The binder covers a largely hydrophobic surface on a DUF192 domain-containing protein from Bacillaceae, where a phenylalanine-rich helix lies beside loops bearing more aromatic side chains.

Target sequence: MDLFVNGRNRNGCTVKIKKYNTFFTRFRGLMFRRQPLENEGIWIIPCNSIHMFFMFISIDVVFIDKNLKVVKVFPKVKPWKVIPPVKGAHSVLELPVGTIEQLQLKSGDNIVLKET

The starting minibinder, with 79 residues and three helices: QDYFEQVLSGSFALNLDEYRDVVKREAKKVLPEDEAEEMADIISKLLKAASDGKIDEELREKATTVMTSLMRKLKEALQ

Backbone model:
């Protein structure tokens, strides 16, 4: 899937998204990955909180509601941190560090995930 | 707001018992009960330690060693 913000592909940034919707994919996430994310990320659904246990990389974290509207952004979340439940969140995007800044993601933005 | 009240109470973080039970239940579908329980217990201990600000290098290394083994077994069992 390709990530779009407010119906556009900003700044030539192309991020390929994999959907994680089973218990084990949601539980594992990016655990034990040593390579930084590069132009790729994951969409974990349902999800309203995350832990960074067993992570070796930092990531950008974007919580979205049922309508794919950005609820809250957390840039450069470090390994071994916990983000408690985010009010209104239904799912989360885990993205390369810098994606929030590059795409200027903020609360209220609309996300579109298009199949490729 | 609700997050700060929960943290200050010290009695509530992410519904830890409920999350632990879900991890154990799902892991038991493919792993022996003792390994499923170990996986769930590691997560519970880490969430409690994170809430207390007490995750240190020893805990990270020890938990990583055990969880790496459990996750490998889990991946193999799901194939």

Binder helix 1 meets target Phe23 and Phe27, helix 2 covers target Phe27, Phe53, Phe54 and Trp80, and helix 3 extends the contact to target Phe24 and Phe32. Every structure and effect described here is a computer prediction rather than a measurement. Each design adds mutations to the reference, meaning the best binder so far, and is compared with it.

Q: Is the binder worse than the starting reference after mutating leucine 46 to phenylalanine?

A: Yes, it is predicted to bind far worse. Binder Leu46, in helix 2, nestles against target Phe53, Phe54 and Trp80. With phenylalanine there, no reliable binding arrangement emerges. The larger, rigid ring may not fit among these aromatic side chains. Leucine stays.

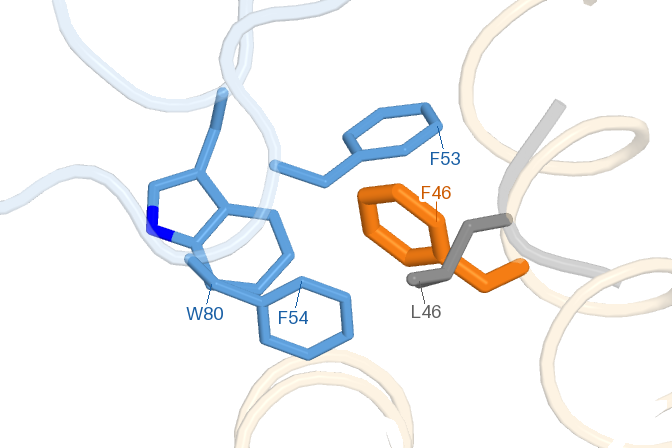
Leucine 46 to phenylalanine, with the old side chain gray, the new one orange, and target Phe53, Phe54 and Trp80 blue. Here and below, any dashes link polar atoms that lie close in one sampled model; some don't hold up in repeat predictions, and the text doesn't count them.

Q: I need a binder at least as good as the reference. Does tyrosine 19 to leucine clear that bar?

A: No, its predicted binding falls short. Binder Tyr19, in helix 1, grazes target Phe27 and His51, whereas leucine finds no consistent partner. The binder shifts, bringing its Met71 and Lys75 against target Phe24. The tyrosine may help position the binder despite its light contact, and it is retained.

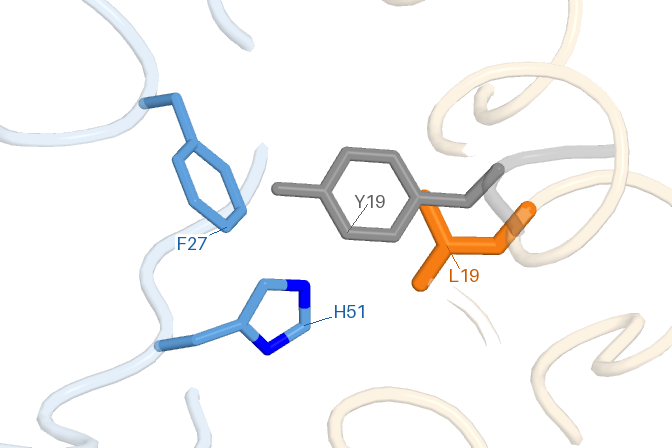
Tyrosine 19 to leucine, with target Phe27 and His51.

Q: Could aspartate 2 to proline, together with valine 23 to leucine, boost affinity for the target?

A: Yes, predicted binding improves, and this design becomes the reference. Binder position 2, in the opening loop, has no lasting target contact either way. In helix 1, Leu23 keeps valine's partners, target Phe23 and Phe27. The binder repositions, adding contacts from its Phe4 to target Pro85 and its Met71 to target Met31. Leucine's longer reach or proline's stiffness could help, but their effects cannot be separated.

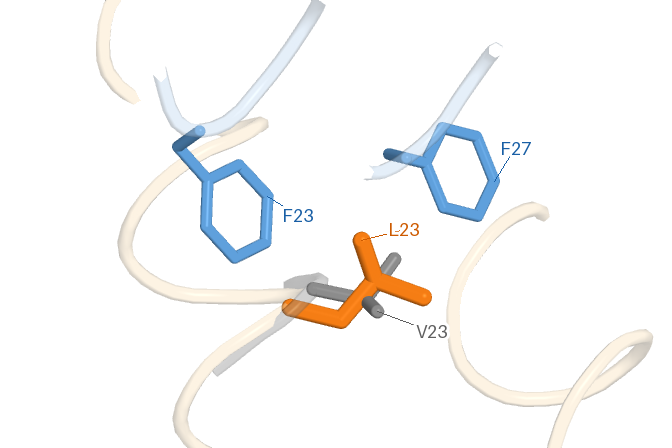
Valine 23 to leucine, with target Phe23 and Phe27.

Q: Would the binder bind better or worse after alanine 27 to leucine and leucine 46 to serine?

A: Far worse, according to the prediction. In the reference, binder Ala27 in helix 1 has no regular target partner, while Leu46 touches target Phe53, Phe54 and Trp80. The new design cannot be placed with confidence. Small, polar serine would plausibly leave those rings poorly covered, although this pair alone cannot assign blame. The reference stands.

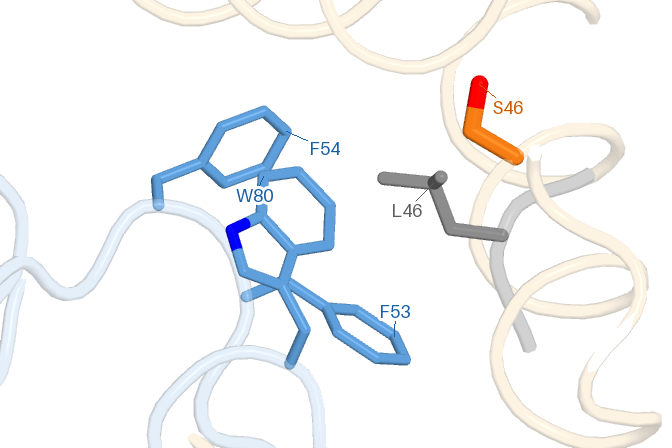
Leucine 46 to serine, with target Phe53, Phe54 and Trp80.

Q: Does glutamine 1 to glycine make a worse binder than the reference?

A: No, it is expected to bind about the same. Binder Gln1 brushes target Arg26, while glycine, lacking a side chain, skims target Arg28, Gly29, Leu30, His51 and Met55. Binder Leu47 gains target Val82, and binder Phe4 loses target Pro85. These exchanges may balance out, and the reference is unchanged.

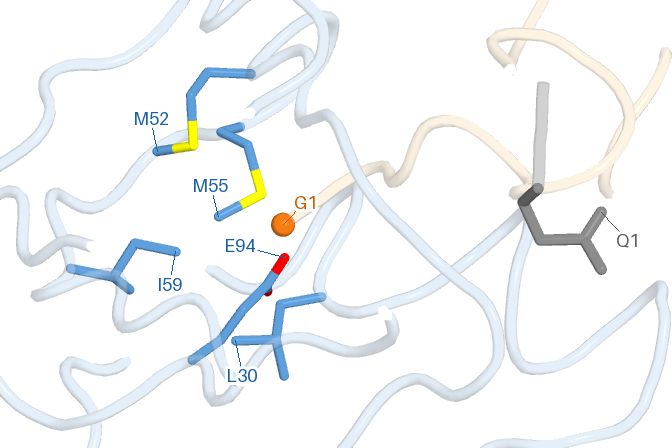
Glutamine 1 to glycine, with target Leu30, Met52, Met55, Ile59 and Glu94.

Q: Does a design with leucine 46 to isoleucine at least match the reference?

A: No, its computed binding falls far short. Binder Ile46 holds on to target Phe53 and Trp80 but loses Phe54. The binder moves, its Leu8 meeting target Cys47 and its Phe4 leaving target Pro85. Isoleucine is the same size as leucine but branches nearer the backbone, which suggests that shape matters here as well as hydrophobicity. Leu46 remains.

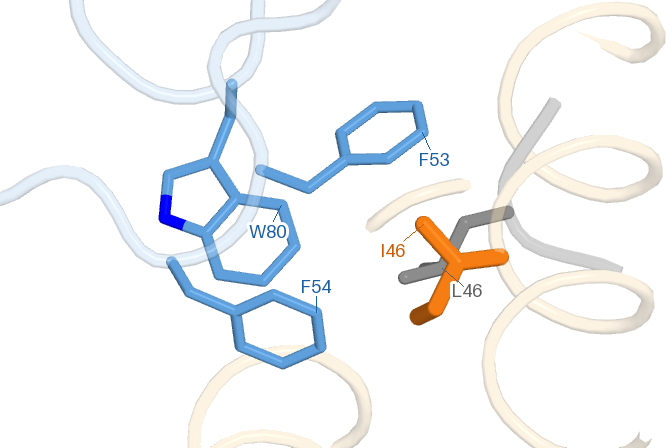
Leucine 46 to isoleucine, with target Phe53, Phe54 and Trp80.

Q: Could glutamine 1 to methionine plus arginine 60 to asparagine strengthen binding?

A: No, predicted binding drops sharply, and neither mutation is kept. Binder Gln1 only grazes target Arg26, but Arg60, in helix 3, lies against target Trp80. The new design yields no trustworthy complex. Arginine can lay its long chain and positive charge over an aromatic ring, so short, neutral asparagine may be a poor substitute, though methionine could also contribute.

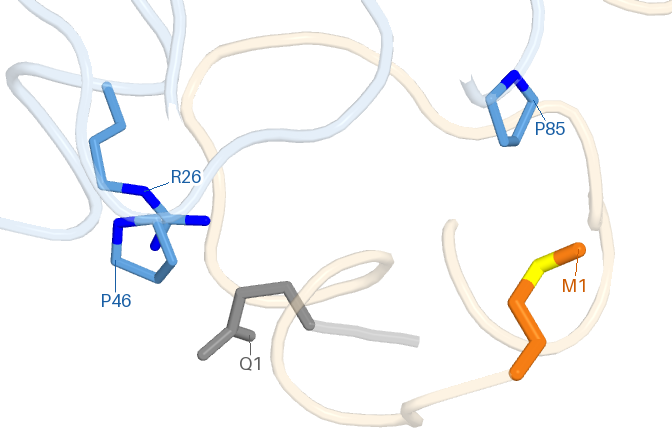
Glutamine 1 to methionine, with target Arg26, Pro46 and Pro85.

Q: Would binding be better or worse after isoleucine 43 to leucine and leucine 47 to isoleucine?

A: Worse, as modelled, so the reference holds. Both binder positions lie in helix 2 and keep their partners, target Phe27 for position 43 and target Phe53 for position 47. The contacts do not explain the decline or show which mutation causes it.

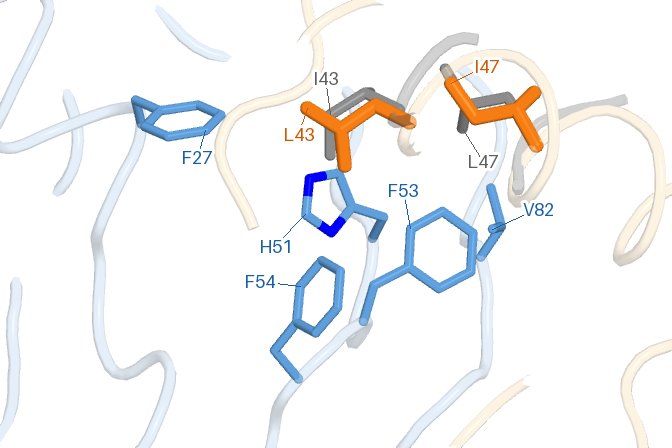
Isoleucine 43 to leucine and leucine 47 to isoleucine, with target Phe27, His51, Phe53, Phe54 and Val82.

Q: Is the binder worse than the reference after leucine 47 to proline and methionine 67 to lysine?

A: Yes, it is predicted to be much worse. Binder Leu47 normally rests on target Phe53, and binder Met67, in helix 3, on target Phe32 and Phe54. After mutation, no convincing bound position is found. Proline may disrupt helix 2, and lysine may force a charge between hydrophobic rings. Either could be responsible, and both are discarded.

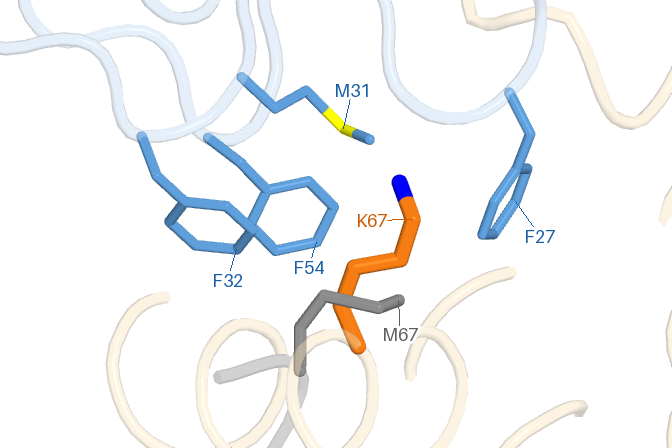
Methionine 67 to lysine, with target Phe27, Met31, Phe32 and Phe54.

Q: With the reference as the bar, does alanine 27 to leucine alone clear it?

A: Yes, it surpasses it in predicted binding and becomes the new reference. Binder Leu27 reaches target Phe23, where alanine has no consistent contact, probably extending the hydrophobic face of helix 1. Target Phe27 gains binder Leu74 while losing binder Ile43 and Met71. This result also points to serine 46 as the likely problem in the earlier pairing.

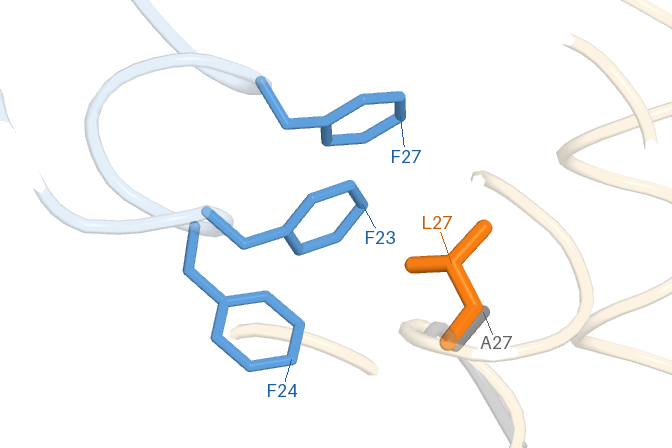
Alanine 27 to leucine, with target Phe23, Phe24 and Phe27.

Q: Could glutamine 1 to asparagine with leucine 78 to lysine raise affinity?

A: No, expected affinity falls steeply, and the reference stays. Binder Gln1 lightly touches a patch including target Arg26, His51 and Glu94, while asparagine settles on nothing. In helix 3, binder Lys78 still meets target Phe24, but its charge may suit that ring less well than leucine does. The binder shifts, its Phe12 reaching target Val82 and its Phe4 losing a backbone hydrogen bond to target Ser49. Neither mutation can be singled out.

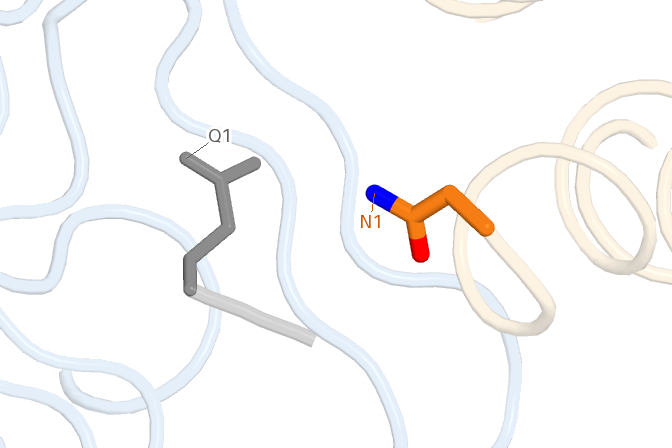
Glutamine 1 to asparagine, with no target residue near enough to be drawn.

Q: Would the binder fare better or worse with glutamate 26 to asparagine and threonine 68 to serine?

A: Neither, as predicted binding is similar. Binder position 26, in helix 1, stays against target Phe23. In helix 3, binder Ser68 sits against target Phe32, which threonine only brushes. That closer contact brings no evident benefit, and the pair is not adopted.

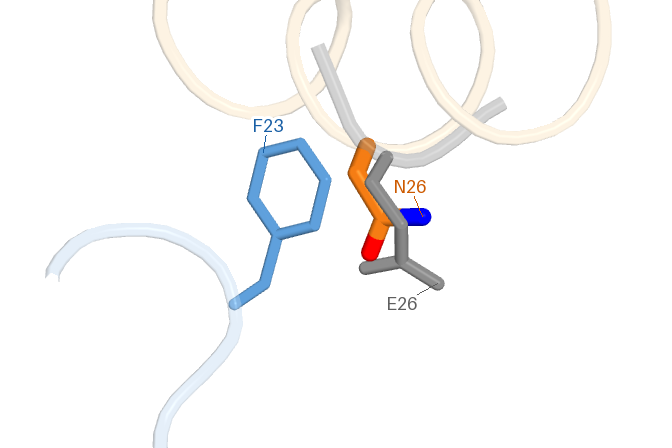
Glutamate 26 to asparagine, with target Phe23.

Q: Does tyrosine 3 to phenylalanine leave the binder worse than the reference?

A: Yes, it is modelled to bind worse. Binder Tyr3, in the opening loop, just reaches target Ser49, while phenylalanine lies against target Ser49, Ile50 and His51. The added contact does not explain the loss, though tyrosine's hydroxyl may suit these partly polar surroundings. Tyr3 is kept.

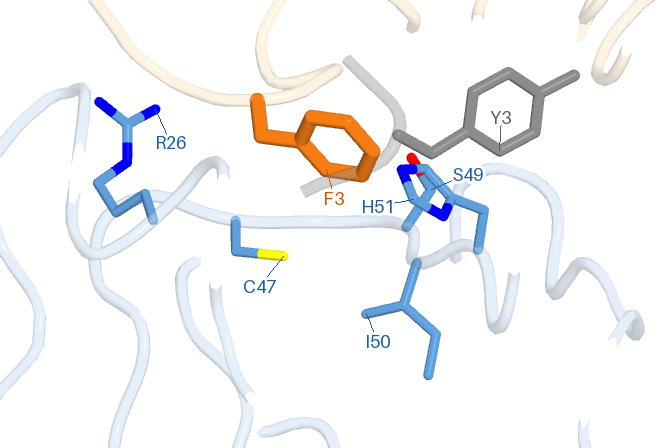
Tyrosine 3 to phenylalanine, with target Arg26, Cys47, Ser49, Ile50 and His51.

Q: Is a design with glutamate 26 to arginine at least as good as the reference?

A: No, it falls short in the prediction and is set aside. Both binder side chains lean on target Phe23, so the contacts offer no explanation. The switch to a positive charge may be unfavorable near a target helix carrying Arg26 and Arg28.

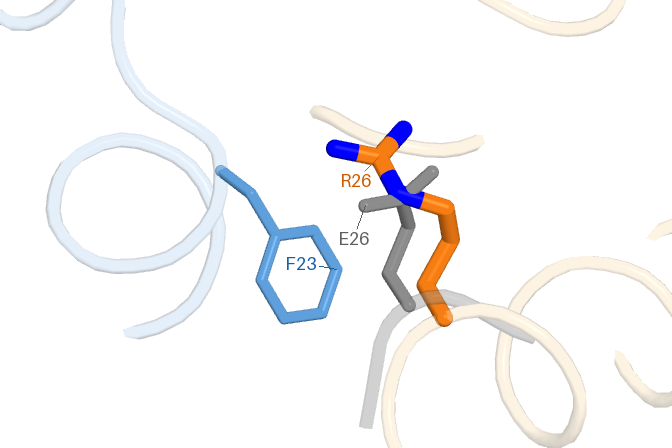
Glutamate 26 to arginine, with target Phe23.

Q: Could phenylalanine 4 to leucine and leucine 47 to histidine boost binding?

A: No, computed binding weakens, and neither is carried forward. Binder Phe4 makes a backbone hydrogen bond to target Ser49, whereas Leu4 merely skims target Arg26. Binder His47 keeps leucine's partners, target Phe53 and Val82, and adds target His51. A polar ring in a hydrophobic spot, the altered loop, or both could account for the decline.

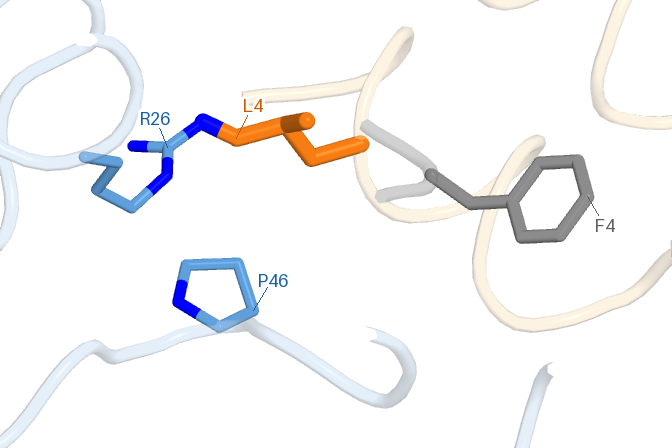
Phenylalanine 4 to leucine, with target Arg26 and Pro46.

Q: Would the binder bind better or worse after glutamate 26 to asparagine alone?

A: Neither, it is expected to be similar, so the reference remains. Binder Asn26 keeps the contact with target Phe23, suggesting that a negative charge is unnecessary here. Binder Phe4 loses its hydrogen bond to target Ser49 at no apparent cost, so that bond seems dispensable.

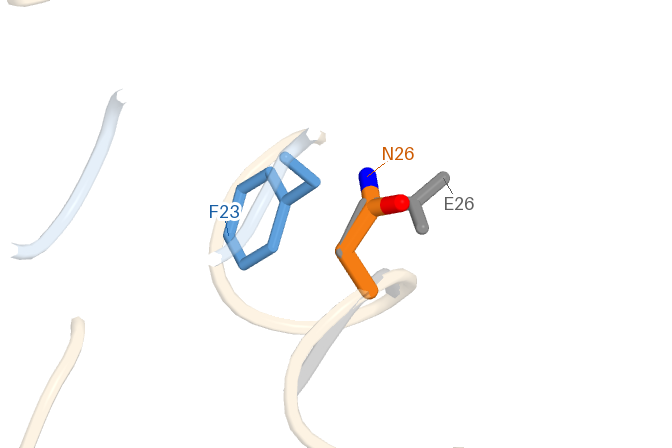
Glutamate 26 to asparagine, beside target Phe23.

The best design overall carries aspartate 2 to proline, valine 23 to leucine and alanine 27 to leucine. It is predicted to bind far better than the starting binder, with a confidently modelled interface.

Its sequence: QPYFEQVLSGSFALNLDEYRDVLKRELKKVLPEDEAEEMADIISKLLKAASDGKIDEELREKATTVMTSLMRKLKEALQ

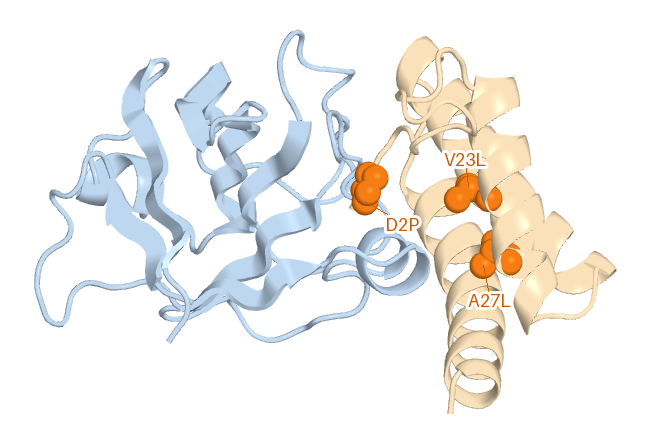
The whole final complex, with the target pale blue, the binder pale orange, and side chains that differ from the start as orange spheres.

The predictions favor a binder that covers this target's aromatic rings with well-fitted hydrophobic side chains. The clearest preference is for binder Leu46 against target Phe53, Phe54 and Trp80, where phenylalanine and isoleucine fare much worse and serine apparently does too. In helix 1, binder Leu27 is favored against target Phe23. Binder Leu23 covers target Phe23 and Phe27, though its benefit is seen only together with Pro2.

Paired mutations suggest, less firmly, keeping binder Leu47 on target Phe53 and Val82, the long Arg60 on target Trp80, Met67 on target Phe32 and Phe54, and Leu78 on target Phe24. Tyrosine is favored at binder positions 3 and 19 despite its light contacts, and position 26 accepts glutamate or asparagine more readily than arginine. The predictions argue against polar or charged replacements for the hydrophobic contacts, against proline within helix 2, and against assuming that more contact means a better fit.